# Nanobody variants against the thioesterase PaaI

Target, acyl-coenzyme A thioesterase PaaI from Pseudomonadota: MDADQIAQACAQQMFSHDNVSRTMGMEIVHMACRQSEVTMRVTAEMLNGHQTCHGGQIFSLADSAFAFACNSENESAVASACSIDFLRPAKENDVLTARAQALHQGRRVGIYIVNITNQNQELVAIFKGNSARLNQAVLPPDQRSDS

Starting nanobody, numbered sequentially along the chain: EVQLVESGGGLVQPGGSLRLSCAASGFTDIISIYSWVRQAPGKGLEWIGRISSMGITKYNPSLKSLVTISRDNSKNTLYLQMNSLRAEDTATYYCARYDYRSYPDLLDTVEGLAYWGQGTTVTVSS

This is the structural model for those sequences.
Amino acid sequence: MDADQIAQACAQQMFSHDNVSRTMGMEIVHMACRQSEVTMRVTAEMLNGHQTCHGGQIFSLADSAFAFACNSENESAVASACSIDFLRPAKENDVLTARAQALHQGRRVGIYIVNITNQNQELVAIFKGNSARLNQAVLPPDQRSDS
Amino acid sequence: EVQLVESGGGLVQPGGSLRLSCAASGFTDIISIYSWVRQAPGKGLEWIGRISSMGITKYNPSLKSLVTISRDNSKNTLYLQMNSLRAEDTATYYCARYDYRSYPDLLDTVEGLAYWGQGTTVTVSS
């Protein structure tokens, strides 16, 4: 498998066990090495009392996109620090897209930016995640380079 | 060169079942979302449903009880199983691939579909 095929396989493996991403209606629409694109429609259940999407829901979308991107090289990684800036409210039925990419990926520590836009390409939030590799694979041994 | 080829259409009696296939080739991204769409004679396009490379499906609510979409990633092939067919299910059936980059907010629509097969015709008649 080339690097982008590895990224797609890792995301499939992770998504299959990701109850948060599935129950929130997230869809992985693109995977590449150190990159991910994930969508989520804002549902009525996600709204706060001002009829806008709760920031925690937007954070969860960004965190999932970050996780898929930083695990995309078959090097298992966890979040060590994350921050988010909210720039524009999201409303019911908005389709949010989180686009993650590496700003830096060292041997153990990565830094990823995630831009969240709505269906009009307007910036809703910016997320930054720091990752730490765990020295273990994402994929089961029979799915790595043995095909 | 990218290609989508539907097959399995034909004449079927009312109450019958039919399984359509769509063979996909030439696409480089493994992460993919495909839809089935139909067009009855003289009518507009009707979105049937979609399936992601992870097996997640979504259906047009009006057709949900009549159809099942599946895919075999090892063969790059999609399937549409249709049951309890009626005369109004007579149509040309298309498979099509969603283009996220051009149409990010149109996932559950015909308008978001950029690559189309030639279609296969299903006729439901006694």

All structures and binding outcomes here are computed predictions, not experimental measurements.

## 1. Position 52

The first variant has alanine in place of Ser52, a CDR2 residue with no consistent contact with the target. It is expected to be a weaker binder than the start, which remains the parent sequence. No reliable binding geometry emerges, and the contacts do not explain the loss.

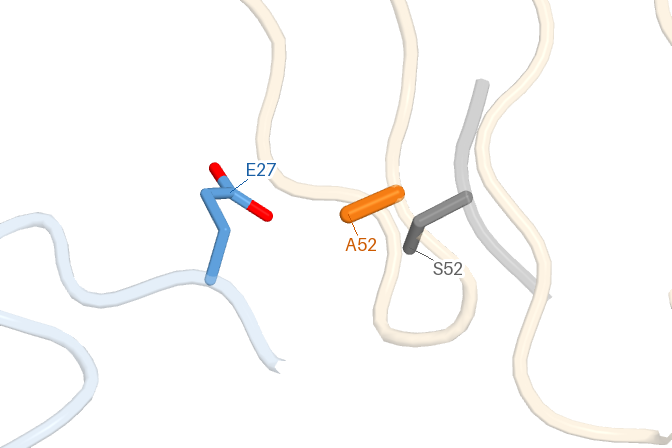
Alanine (orange) in place of binder Ser52 (gray), with target Glu27 in blue. These views use one predicted model apiece and draw its polar contacts as dashes; the description keeps to bonds found in a majority of the models.

## 2. Position 100

The edit is proline in place of Tyr100, which rests against target Glu37 from CDR3. This variant is expected to be about as strong a binder as the parent sequence, and is not kept. Pro100 only grazes target Val29 and His30, while binder Asp105 gains a hydrogen bond to target Thr97. Either the tyrosine contributes little or the new bond offsets its removal, it seems.

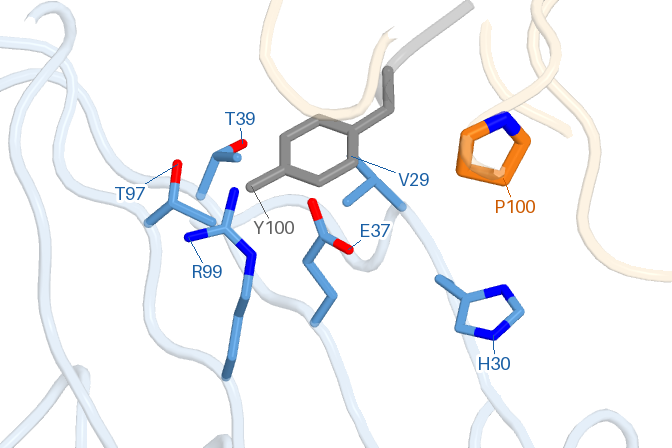
Proline in place of Tyr100, with target Val29, His30, Glu37 and Thr97.

## 3. Position 31

In CDR1, lysine goes in place of Ile31, which lies against target Gln8 and Met31 and forms a backbone hydrogen bond to that glutamine. A weaker binder is expected, so isoleucine stays. The variant cannot be placed with confidence; a charged, flexible side chain probably suits this partly nonpolar spot poorly.

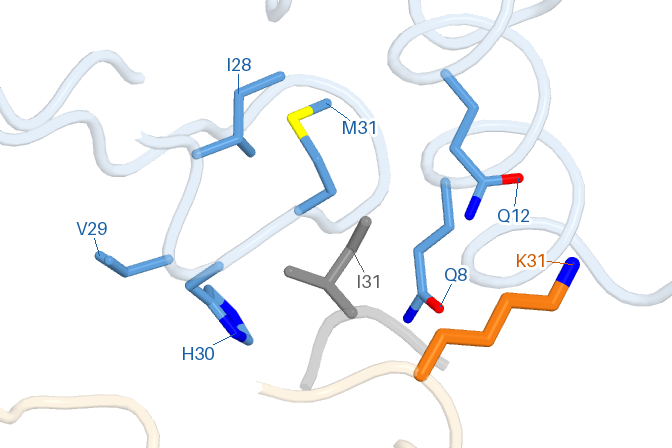
Lysine in place of Ile31, overlaid on the parent pose, with target Gln8 and Met31.

## 4. Position 29

This variant carries leucine in place of Asp29, a CDR1 residue that only brushes target Gln8. It is expected to be a much weaker binder and is dropped. Its position on the target is uncertain. So light a contact does not explain the loss, though aspartate may help shape the loop.

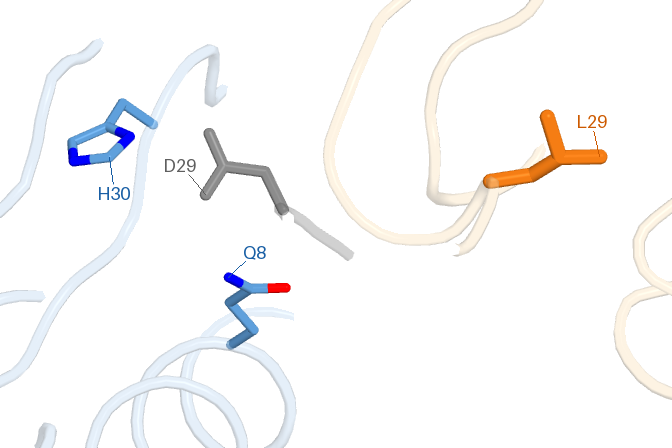
Leucine in place of Asp29, overlaid on the parent pose, with target Gln8 and His30.

## 5. Position 31

Valine in place of Ile31 shortens the side chain that meets target Gln8 and Met31. The result is expected to be a weaker binder, and the parent sequence stands. No dependable complex is predicted. Since valine is also branched and nonpolar, the fit appears to depend on size as well as chemistry.

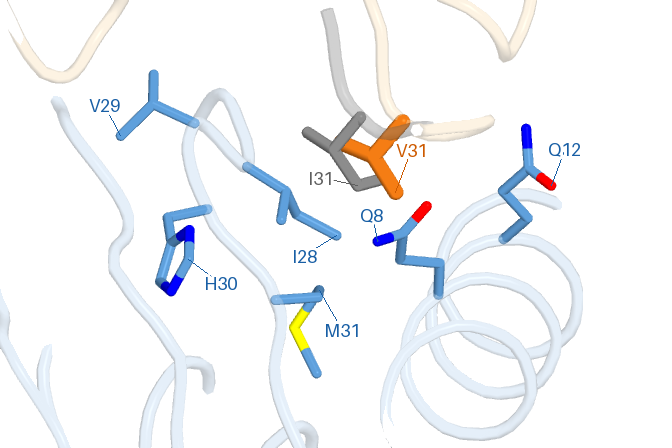
Valine in place of Ile31, with target Gln8, Ile28 and Met31.

## 6. Position 30

Here histidine stands in place of Ile30, whose backbone hydrogen bonds to target Gln8. The expectation is a far weaker binder, and the edit is discarded. The prediction settles on no trustworthy arrangement. A polar ring may fit badly against the target helix and disturb the backbone bond.

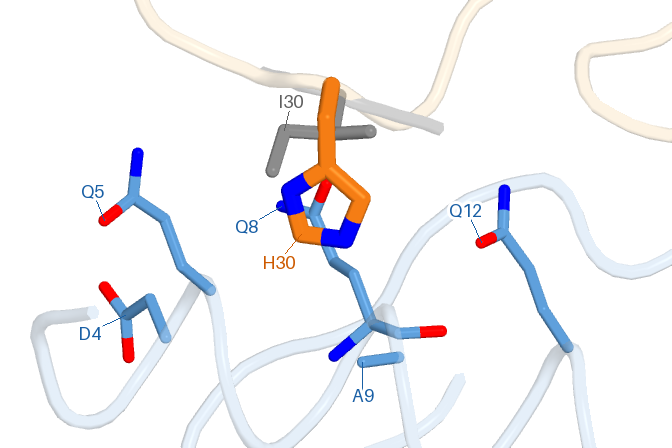
Histidine in place of Ile30, overlaid on the parent pose, with target Gln5, Gln8 and Ala9.

## 7. Positions 98 and 100

Two CDR3 edits come together: tryptophan in place of Tyr98, which has no lasting target contact, and valine in place of Tyr100, which leans on target Glu37. The variant is expected to be a stronger binder and becomes the parent sequence.

Trp98 reaches target Val29, while Val100 just skims target His30. Binder Tyr103 now meets target Gln121, and binder Pro104 settles against target Val29 and Glu37. Better coverage of the nonpolar valine on the target strand may explain the gain, but neither edit can be credited alone.

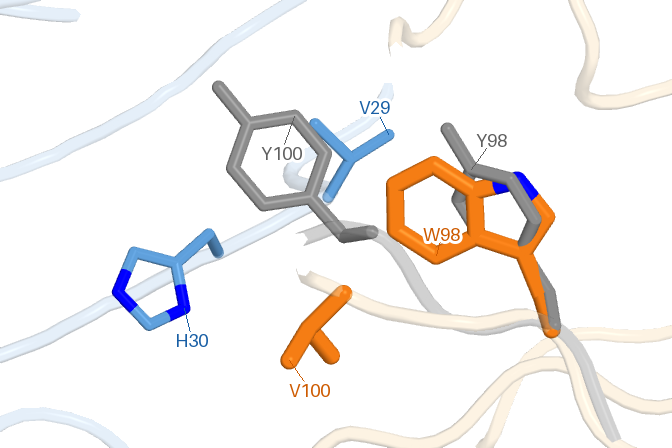
Tryptophan in place of Tyr98 and valine in place of Tyr100, with the earlier binder overlaid on the new pose beside target Val29 and His30.

## 8. Position 54

The CDR2 edit is threonine in place of Met54, which nestles among target Gln12, Phe15 and Ile28. A much weaker binder is expected, so methionine is retained. The variant has no reliable placement. Threonine is probably too short and polar to fill this space between helix and strand.

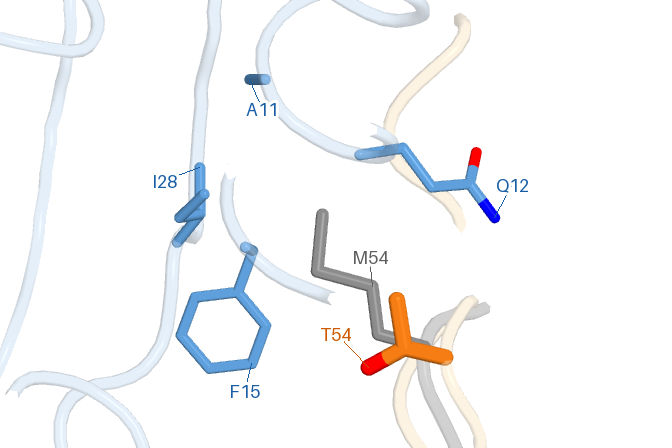
Threonine in place of Met54, overlaid on the parent pose, with target Gln12, Phe15 and Ile28.

## 9. Position 105

Alanine goes in place of Asp105, a CDR3 residue that contacts target Val95 and Gln119 and hydrogen bonds to target Gln121. This is expected to be a stronger binder, and the edit is carried forward. Ala105 keeps only the contact with target Gln119. Removing a charge beside the target's valine may be worth more than the lost hydrogen bond.

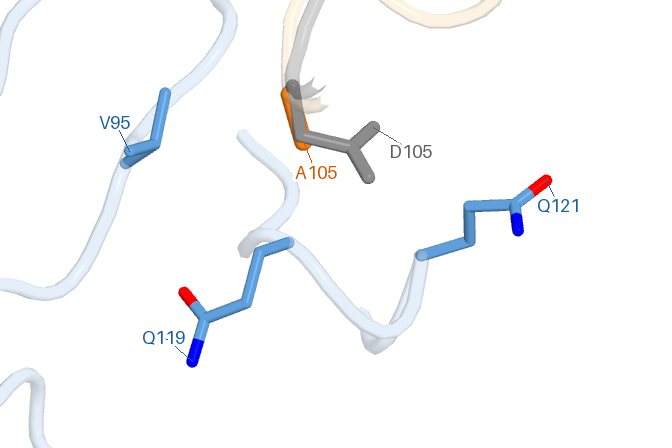
Alanine in place of Asp105, with target Val95, Gln119 and Gln121.

## 10. Position 104

This variant has asparagine in place of Pro104, whose ring sits against target Val29, Glu37, Thr39 and Thr97. It is expected to be a far weaker binder and is set aside. No convincing complex results. Proline likely supplies both a compact nonpolar surface and a rigid bend in CDR3, and asparagine offers neither.

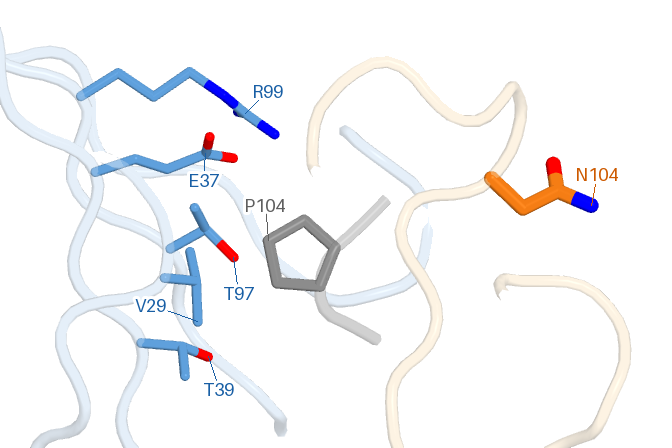
Asparagine in place of Pro104, overlaid on the parent pose, with target Val29, Glu37, Thr39 and Thr97.

## 11. Position 103

The edit is asparagine in place of Tyr103, which touches target Gln121 and hydrogen bonds to it. Expected to be a stronger binder, this variant becomes the parent sequence. Asn103 instead hydrogen bonds to the backbone of target Gln119. The short amide may suit this target loop better, and a backbone partner is generally less mobile than a glutamine side chain.

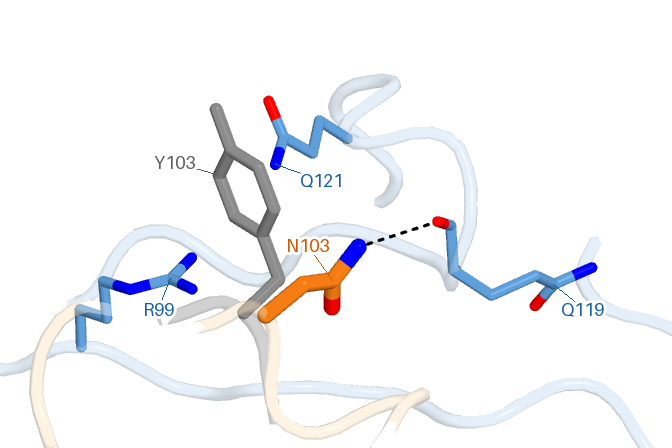
Asparagine in place of Tyr103, with target Arg99, Gln119 and Gln121.

## 12. Position 33

Aspartate in place of Ile33 changes the CDR1 side chain that rests on target Val29. The variant is expected to be a much weaker binder, and isoleucine stays. Its binding geometry is unresolved. Burying a carboxylate against valine would strip away its water without offering a polar partner, a plausible cause.

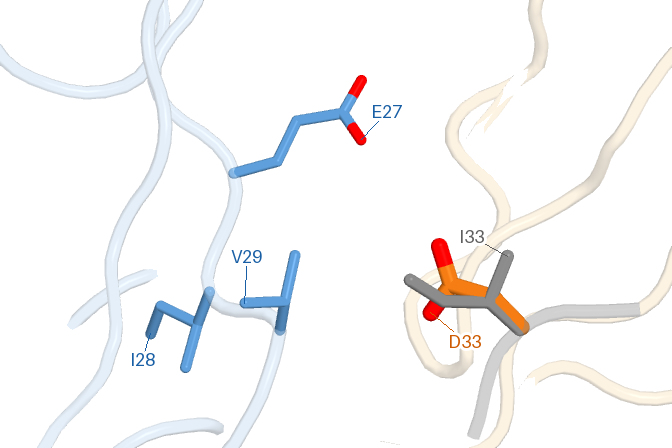
Aspartate in place of Ile33, overlaid on the parent pose, with target Glu27, Ile28 and Val29.

## 13. Position 105

Proline goes in place of Ala105, which in the current parent sequence touches target Val95 and Gln119. A far weaker binder is expected, so alanine is kept. The variant cannot be positioned reliably. Proline removes a backbone hydrogen bond donor and, directly after binder Pro104, may force an unsuitable loop shape.

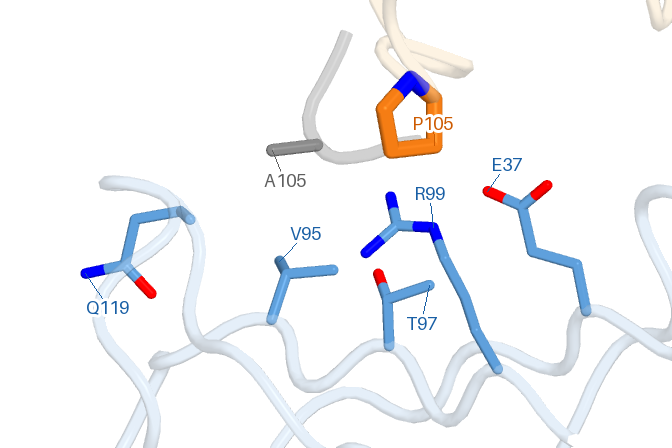
Proline in place of Ala105, overlaid on the parent pose, with target Val95, Thr97 and Gln119.

## 14. Positions 31 and 50

This variant combines tyrosine in place of Ile31, which contacts target Gln8 and Met31, with lysine in place of Arg50, which forms a salt bridge with target Glu27. It is expected to be a much weaker binder and is not adopted. The predicted complex is unreliable. The ring may crowd the target, or lysine may bridge less well, but the effects cannot be separated.

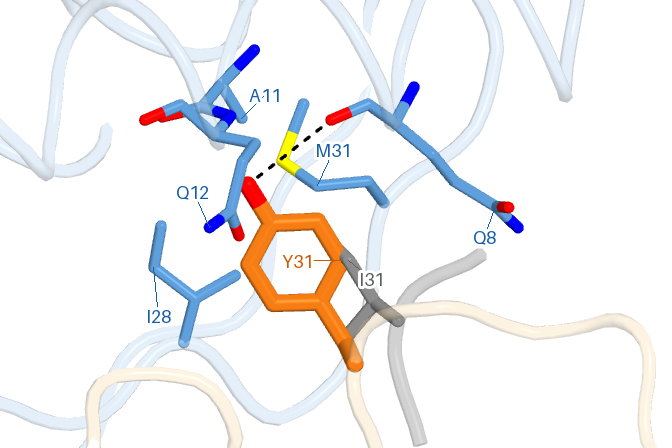
Tyrosine in place of Ile31, with target Gln8, Ala11, Ile28 and Met31.

## 15. Positions 29 and 58

The edits are glutamine in place of Asp29, now lying against target Gln8, and serine in place of Lys58, which scarcely reaches target Glu27. Together they are expected to give a weaker binder, leaving the parent sequence unchanged.

Gln29 still meets target Gln8, and Ser58 has no regular partner. Binder Ile31 gains contact with target Ile28, while binder Ile30 loses target Ala9. This suggests an unhelpful shift of CDR1, though either edit could be responsible.

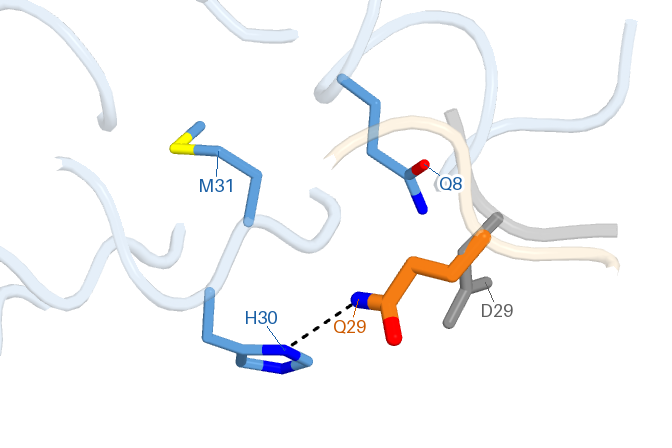
Glutamine in place of Asp29, with target Gln8, His30 and Met31.

## 16. Positions 31 and 104

Valine in place of Ile31, the neighbor of target Gln8 and Met31, is paired with isoleucine in place of Pro104, which now covers target Val29 and Thr97. The pair is expected to make a far weaker binder and is dropped. No clear binding mode appears. Valine alone was unfavorable in an earlier parent sequence, and losing proline's rigidity may add to that cost.

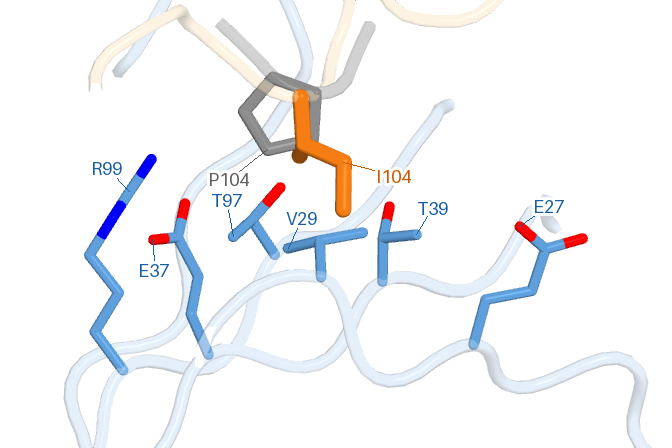
Isoleucine in place of Pro104, overlaid on the parent pose, with target Val29, Glu37 and Thr97.

## 17. Position 31

Phenylalanine in place of Ile31 alters the side chain facing target Gln8 and Met31. This variant is expected to be a much weaker binder, so the parent sequence is retained. Its placement is doubtful. With valine and lysine also unfavorable, the site seems to need isoleucine's particular size and shape.

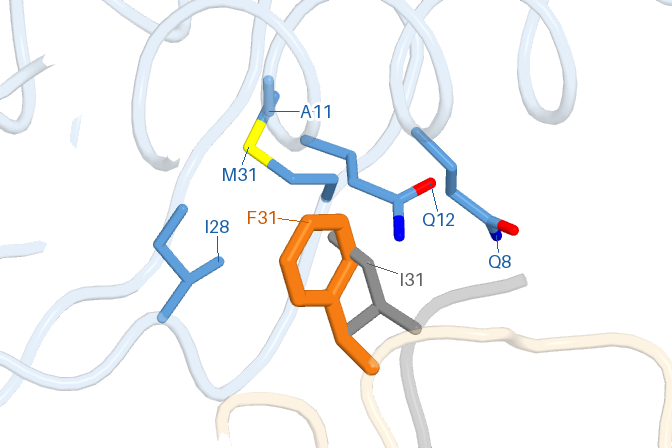
Phenylalanine in place of Ile31, with target Gln8, Ala11, Ile28 and Met31.

## The best design and what the predictions favor

The best design overall is variant 11: EVQLVESGGGLVQPGGSLRLSCAASGFTDIISIYSWVRQAPGKGLEWIGRISSMGITKYNPSLKSLVTISRDNSKNTLYLQMNSLRAEDTATYYCARWDVRSNPALLDTVEGLAYWGQGTTVTVSS

It carries tryptophan in place of Tyr98, valine in place of Tyr100, asparagine in place of Tyr103 and alanine in place of Asp105, all in CDR3. It is expected to be a much stronger binder than the start, and its interface is predicted with confidence.

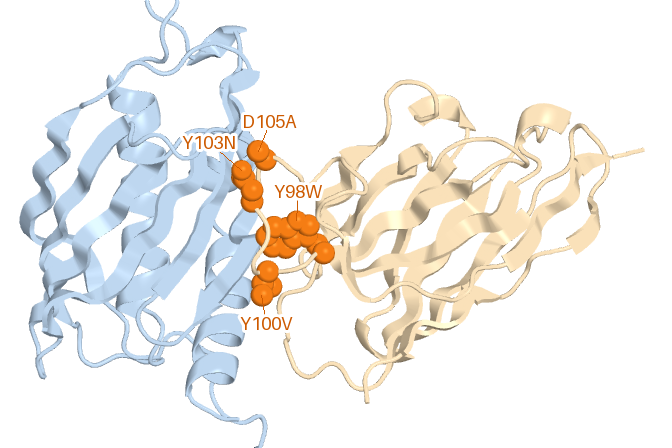
The whole final complex, with the target pale blue, the binder pale orange and side chains that differ from the start as orange spheres.

Along the target's N-terminal helix, the predictions favor binder Ile30 and Ile31, both with backbone hydrogen bonds to target Gln8, and aspartate at binder position 29. The backbone of binder Thr28 also bonds to target Gln5. Target Phe15 is covered by the binder's long, nonpolar Met54 together with Ile56.

On the strands, the favored design surrounds target Val29 with nonpolar side chains from binder Ile33, Trp98 and Pro104. Near target Gln119, small uncharged binder residues fare best: asparagine at 103 for a hydrogen bond and alanine at 105 for packing. Salt bridges join binder Arg50 to target Glu27 and binder Asp108 to target Arg41, though neither is tested alone.

The predictions disfavor charge at binder positions 31 and 33, aromatic rings at 30 and 31, shorter side chains at 31 and 54, replacing Pro104, and a second proline at 105. They also favor keeping binder Asp29 and Ser52, which appear to matter more than their sparse contacts suggest.